# Varying a minibinder against a DUF2442 domain-containing protein

Target, a DUF2442 domain-containing protein from Actinomycetes: MVTVEVWDPSYRRSEVHLSELPDVYRSIPSDASLGLTLDDGEDDCVIVTVEPEFSTVTALHYRTFYNLQLVDDPEQVEIMVAGEEIHWPRGCILPRETGIQVLLEAADRDRMWSKHTWVEQ

Starting minibinder, 76 residues: SVPKLLDEFEKIIKNKQDSKNARFQVKLYIEKASSKMNTKEERIKLLESFIEIAKKVGLEDAKEVVEGLLSLVKAN

In silico complex, binder last:
Amino acid sequence: MVTVEVWDPSYRRSEVHLSELPDVYRSIPSDASLGLTLDDGEDDCVIVTVEPEFSTVTALHYRTFYNLQLVDDPEQVEIMVAGEEIHWPRGCILPRETGIQVLLEAADRDRMWSKHTWVEQ
Amino acid sequence: SVPKLLDEFEKIIKNKQDSKNARFQVKLYIEKASSKMNTKEERIKLLESFIEIAKKVGLEDAKEVVEGLLSLVKAN
């Protein structure tokens, strides 16, 4: 059974089955920030943040962080993610629904990697 | 295992002394690592160990992020 950990800036944690993820997404308030982690391995995980206006996808693979890139736009912009002000490539700022879609794909990790463009963070 | 998590944390933060997003990467990693603990007490001990590693490495941003999460874990 593949499960996803759901966490928020106040550190409330829950665990949901991957099949429940579309319902979880639909229940996220439009002004909320939420983190979702699929950790199914020893050295790898996929982390999605869902913010009010966007989402991000980060994959941790052998101590290296990778960003899902939607478009080739490397301009760094300041965004607020999981309570932190960070510099992020504009091309790695995703629609909210895109992050959830990719997290669903992450159960088939090789397909997730091959289907999308990744850049080292 | 806890020794593996501590080793990975140290290796990750040593590589981040020049990273613009060091705080975010630390936050992501410690969230992942703490989720592997079964009890609140284990999470606290793990985060305290991460703080000592951050002090040893000298990366203040990492220390601050771990301290923030530790406070939240203790409060819940």
């Amino acid at each position: 059974m593949v499960t996803v950990e759901v966490w928020d800036p106040s550190y409330r944690r829950s665990e949901v089955h991957l099949s429940e993820l579309p319902d979880v997404y639909r229940s996220i308030p439009s002004d909320a920030s939420l983190g979702l982690t699929l950790d199914d391995g020893e050295d790898d995980c996929v982390i999605v943040t869902v913010e009010p206006e966007f989402s991000t996808v980060t994959a941790l693979h052998y101590r290296t962080f990778y960003n899902l890139q939607l478009v080739d736009d490397p301009e760094q912009v300041e965004i607020m993610v999981a309570g932190e002000e960070i510099h992020w490539p504009r091309g790695c700022i995703l629609p909210r629904e895109t992050g959830i879609q990719v997290l669903l794909e992450a159960a088939d990790r090789d397909r997730m990697w091959s289907k999308h463009t990744w850049v080292e963070q | 295992s806890v020794p593996k998590l501590l080793d990975e944390f140290e290796k990750i933060i040593k590589n981040k002394q020049d990273s613009k997003n060091a705080r975010f990467q630390v936050k992501l990693y410690i969230e992942k690592a703490s989720s592997k603990m079964n009890t609140k007490e284990e999470r606290i001990k793990l985060l305290e160990s991460f703080i000592e590693i951050a002090k040893k490495v000298g990366l203040e941003d990492a220390k601050e992020v771990v301290e923030g999460l530790l406070s939240l874990v203790k409060a819940n």

The site lies mostly on the target's strands. It offers aromatic and aliphatic side chains (W7, Y11, I47, F65, V81, I86, W88), acidic ones (D39, D43, E84) and basic ones (R13, R63). The binder meets it mainly through helix 2, supported by helices 1 and 4.

All structures and outcomes here are computed, not measured, and reflect how each variant's predicted interface ranks. Every change is made to the binder, and each round starts from the best design so far.

## Round 1

If we swap in R23->N and L28->F, is the binder predicted to hold the target any differently?

Yes, it is predicted to lose hold. In helix 2, R23 forms a salt bridge with target E84, and L28 rests against target I47, T58 and F65. The variant has no reliable pose, but lost charge or added bulk could be responsible.

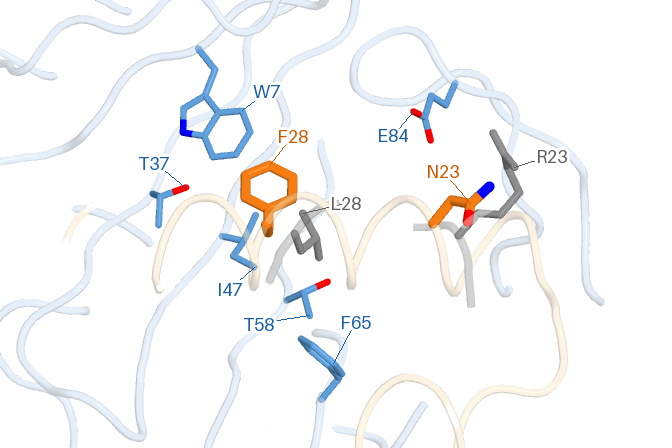
L28->F and R23->N near target I47, T58, F65 and E84, with old side chains gray, new ones orange and target residues blue. These views use one predicted model apiece and draw its polar contacts as dashes; a bond that most other predictions lack is treated as absent in the text.

## Round 2

Is the variant with Q25->I and K36->Y a predicted improvement over the best design so far?

No, it is a predicted step backward. In helix 2, Q25 hydrogen-bonds to target Q121, and K36 pairs with target D39. Isoleucine cannot make that hydrogen bond and tyrosine lacks the charge, so either loss may matter, though the new contacts are uncertain.

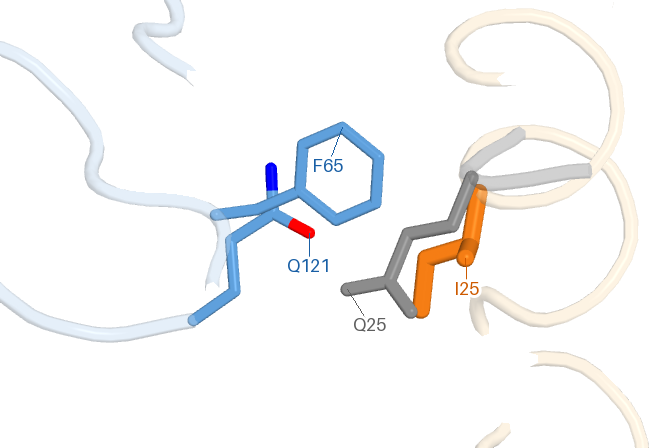
Q25->I beside target F65 and Q121.

## Round 3

With L28->R and E31->I, should we expect a less sticky binder?

Yes, it is computed to be less sticky. Arginine brings charge to a helix 2 position facing target I47 and F65, while isoleucine gives up E31's salt bridge with target R13. Both are plausible costs, but the variant cannot be placed with confidence.

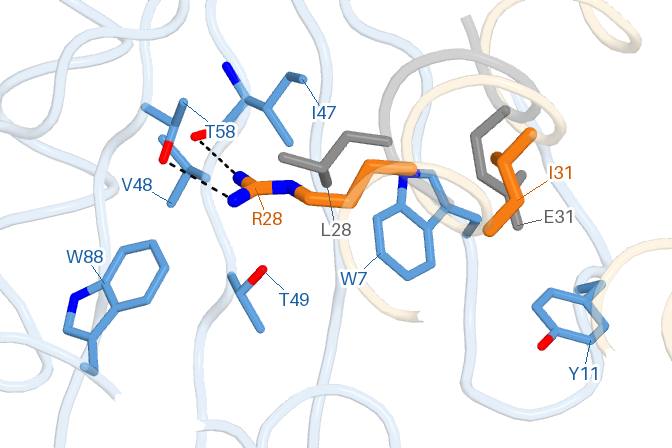
L28->R and E31->I among target W7, Y11, I47 and T58.

## Round 4

What happens to predicted binding when the binder carries E8->I and R23->N?

It probably deteriorates. Replacing E8 in helix 1 removes a negative charge near target D43, while replacing R23 removes the salt bridge with target E84. No dependable pose emerges. R23->N also appears in round 1, making it a suspect, but it is never tested alone.

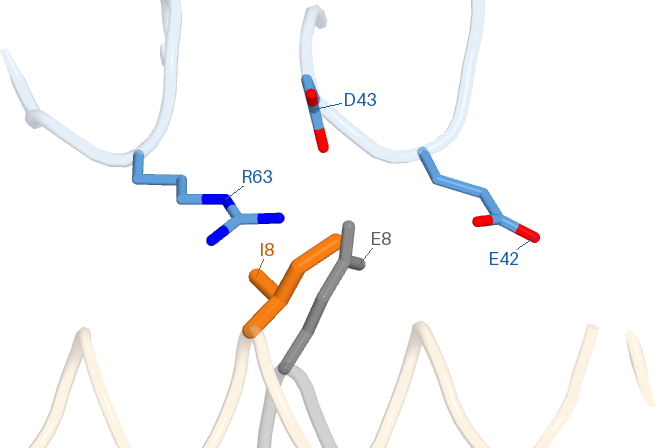
E8->I near target E42, D43 and R63.

## Round 5

A colleague expects K16->D with K27->E to bind more poorly than the best design so far. Does the prediction agree?

Yes, predicted binding is far poorer. K16 in helix 1 lies against target F65, and K27 in helix 2 bonds to target E84 and the backbone of target A82. The new arrangement is unclear, but a glutamate facing target E84 would plausibly be repelled.

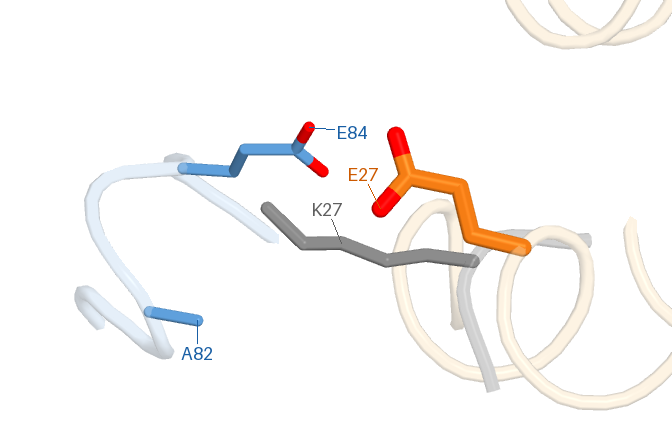
K27->E beside target A82 and E84.

## Round 6

If we swap in L28->T and S34->N, does the modelled hold differ?

Not really; it is predicted to be about the same, so the starting design stays. In helix 2, the smaller T28 still meets target I47 and F65 but not T58. N34 keeps serine's hydrogen bond to target Y11 and drops the one to target R13. Enough of the original fit apparently survives.

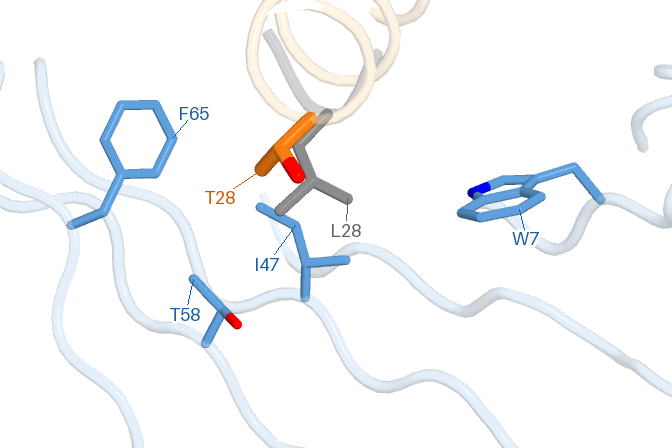
L28->T among target W7, I47, T58 and F65.

## Round 7

Do K4->F and S34->L improve predicted binding over the best design so far?

Yes, this is a predicted improvement, and both changes carry forward. In helix 1, F4 trades lysine's salt bridge with target D43 for packing against target E42. L34 loses serine's hydrogen bonds to target Y11 and R13 and only grazes the latter. Binder E8 gains a salt bridge with target R63, so the benefit may be partly indirect.

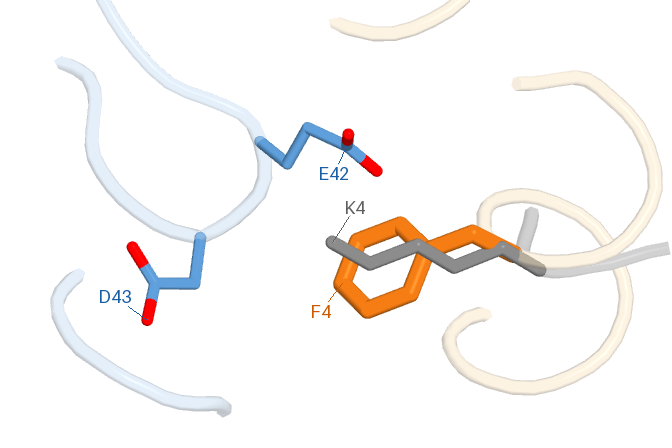
K4->F beside target E42 and D43.

## Round 8

With K20->H and V65->R, is the binder expected to become less sticky?

Yes, it is modelled as less sticky. Binder K20, in a loop, leans on target H87, while V65 in helix 4 just brushes target E84. Arginine might seem suited to that acidic neighbour, but the new pose is uncertain and the contacts leave the result unexplained.

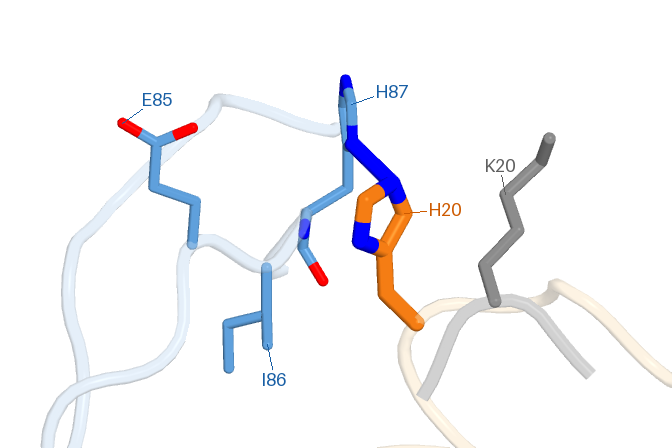
K20->H beside target E85, I86 and H87.

## Round 9

How does predicted binding respond to E8->R and R23->V?

It probably deteriorates sharply. Binder E8 and R23 form salt bridges with target R63 and E84, respectively. Neither replacement can keep its bridge, and binder R8 may repel target R63, although no trustworthy pose confirms this.

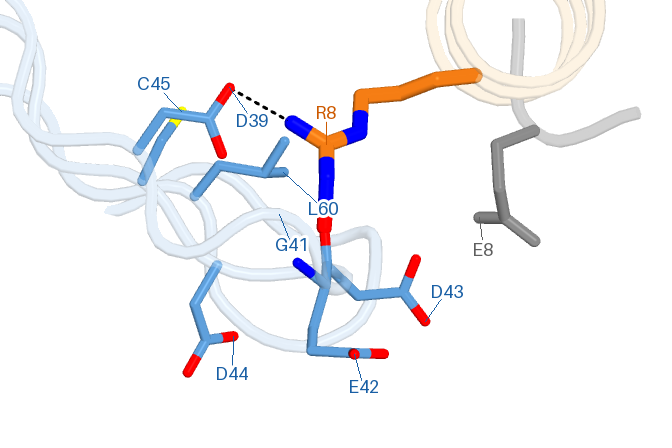
E8->R near target D39, E42, D43 and L60.

## Round 10

Is a colleague justified in expecting poorer binding from E8->L with L69->M?

Yes, computed binding is much poorer. Leucine cannot keep E8's salt bridge with target R63, and the more flexible methionine may disturb helix 4's packing on target Y11. With the pose unresolved, either could contribute.

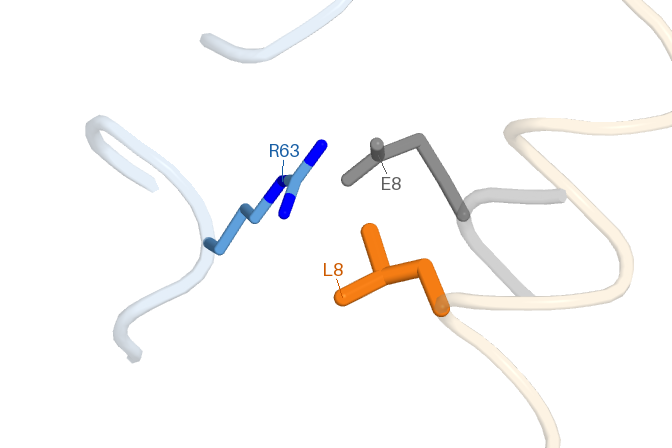
E8->L beside target R63.

## Round 11

If we swap in I12->Y and R43->D, does the predicted grip shift?

Yes, the binder is predicted to lose hold. I12 in helix 1 sits against target R63, where tyrosine may be too bulky. Replacing R43 in helix 3 removes a positive charge near target R13, which looks helpful, yet the pair yields no convincing pose.

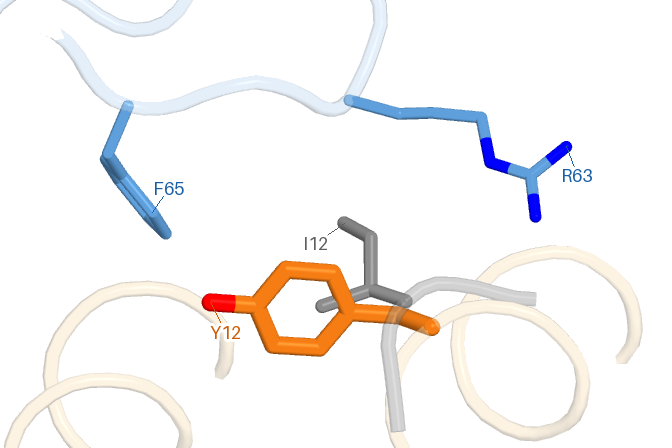
I12->Y beside target R63 and F65.

## Round 12

Is I12->E with R43->W a predicted improvement over the best design so far?

No, it is a large predicted step backward, with no settled pose. Glutamate could in principle pair with target R63, but it sacrifices I12's nonpolar surface, and tryptophan adds bulk near target R13. As in round 11, the two positions' effects cannot be separated.

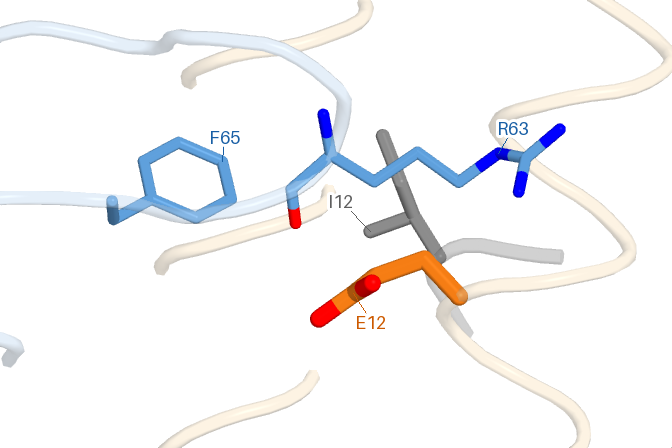
I12->E near target R63 and F65, with the variant laid onto the earlier design's pose.

## Round 13

With F24->Q and S35->E, does the modelled binder become less sticky?

Yes, it is predicted to be far less sticky. F24 in helix 2 nestles against target V81, I86 and W88, a hydrophobic patch that polar glutamine probably suits poorly. S35 touches target E5, which a glutamate could repel. The variant's own contacts are uncertain.

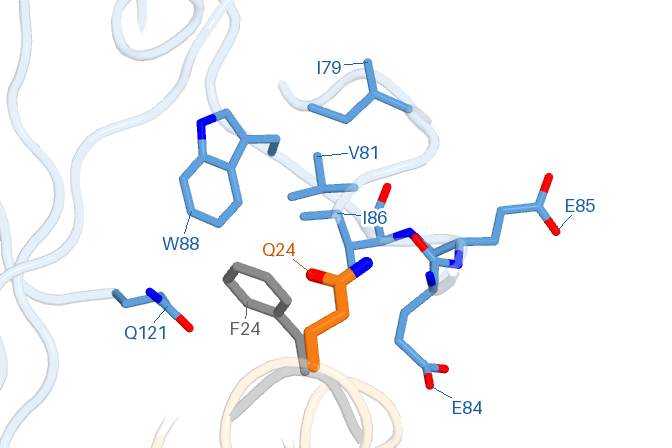
F24->Q near target V81, I86 and W88, with the variant overlaid on the earlier design's pose.

## Round 14

What happens to predicted binding when the binder carries K11->D and E31->Y?

It probably improves greatly, and both changes are kept. In helix 1, K11 puts a positive charge beside target R63, whereas D11 forms a salt bridge with it, as binder D7 now does too. In helix 2, Y31 gives up glutamate's bonds to target R13 but spreads across target W7, Y11, G35 and I47. Charge matching and aromatic packing may both help.

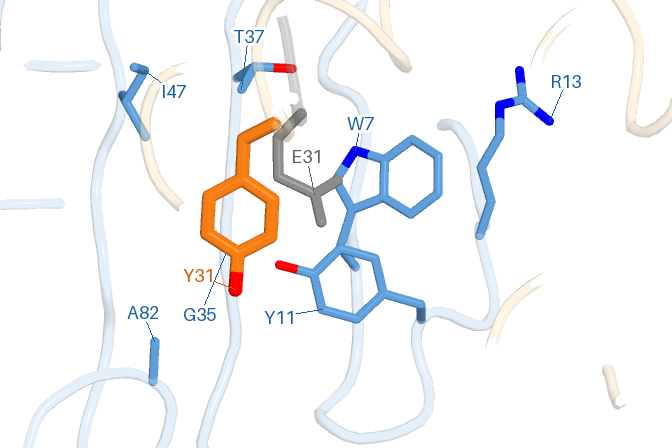
E31->Y among target W7, Y11, R13, G35 and I47.

## Round 15

A colleague expects Q25->Y with L69->A to weaken binding. Is that what is predicted?

No, predicted binding is stronger, and both changes carry forward. Y25 keeps glutamine's contacts with target F65 and Q121, reaches target W88 and hydrogen-bonds to target N67. A ring with a hydroxyl seems to suit this mixed surface. The smaller A69 still touches target Y11, and its share of the gain is unknown.

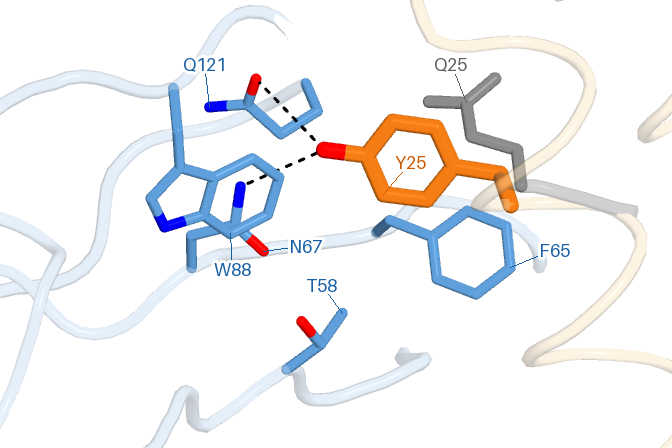
Q25->Y among target F65, N67, W88 and Q121.

## Round 16

If we swap in F4->K and N21->Q, is the binder expected to hold on differently?

Yes, its predicted hold weakens. K4 replaces phenylalanine's packing on target D43 with a salt bridge. In the loop, Q21 keeps asparagine's hydrogen bond to the backbone of target H87 but loses contact with target I86. Binder Y25 also leaves target W88, so lost packing may outweigh the restored bridge.

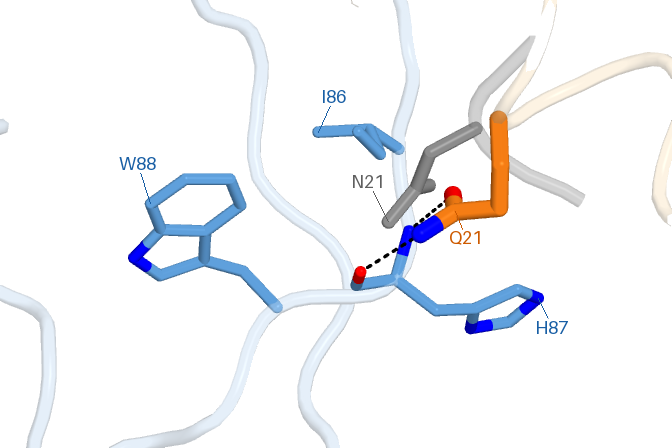
N21->Q beside target I86, H87 and W88.

## Round 17

Is E8->Y with Y31->G a predicted improvement over the best design so far?

No, it is a large predicted step backward. Y8 keeps glutamate's contact with target R63, adds packing on target D43 and L60, and hydrogen-bonds to the target's backbone. G31, however, loses tyrosine's packing on target W7, Y11 and G35 and scarcely reaches target E5. Removing that ring is the likelier cause.

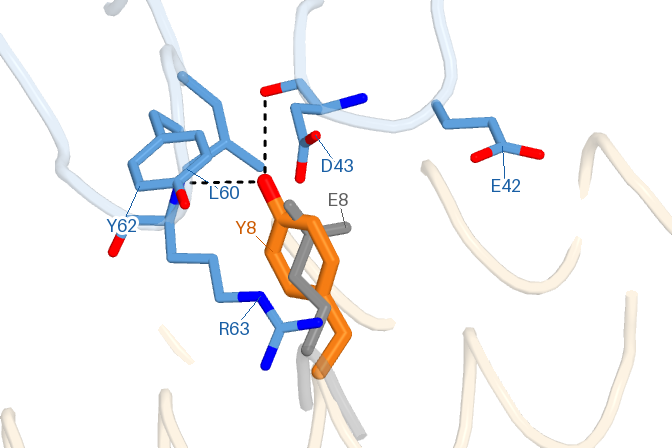
E8->Y near target D43, L60 and R63.

## What this target wants

The best design overall comes from round 15 and ranks far above the start in predicted binding. It carries K4->F, K11->D, Q25->Y, E31->Y, S34->L and L69->A.

Its sequence: SVPFLLDEFEDIIKNKQDSKNARFYVKLYIYKALSKMNTKEERIKLLESFIEIAKKVGLEDAKEVVEGALSLVKAN

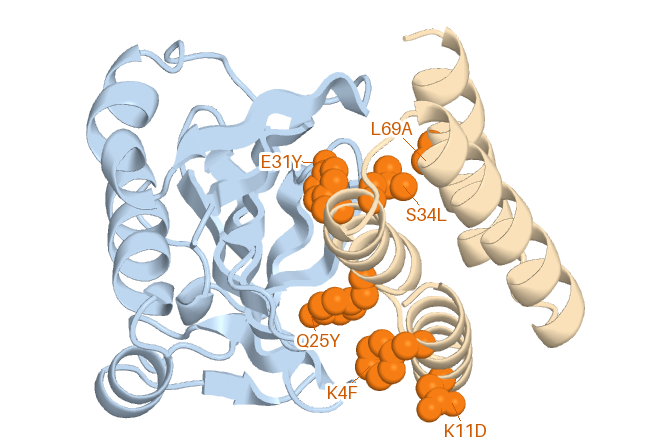
The whole final complex, with the target pale blue, the binder pale orange and side chains that differ from the start as orange spheres.

Because changes come in pairs, preferences at single positions are inferences. The predictions favor an aromatic face on binder helix 2: F24 against target V81, I86 and W88, Y25 against target F65 and W88, and Y31 against target W7 and Y11. Binder position 28 accepts a modest side chain, leucine or threonine, against target I47.

Around that core, they favor complementary charges, with binder D7 and D11 facing target R63, R23 and K27 facing target E84, and K36 facing target D39. They also favor keeping binder F4, I12 and N21 for their packing, and E8 beside target R63.

The predictions argue against stripping the rings from binder positions 24 and 31, putting bulk or charge at 12 or 28, and removing the positive charges that face target E84.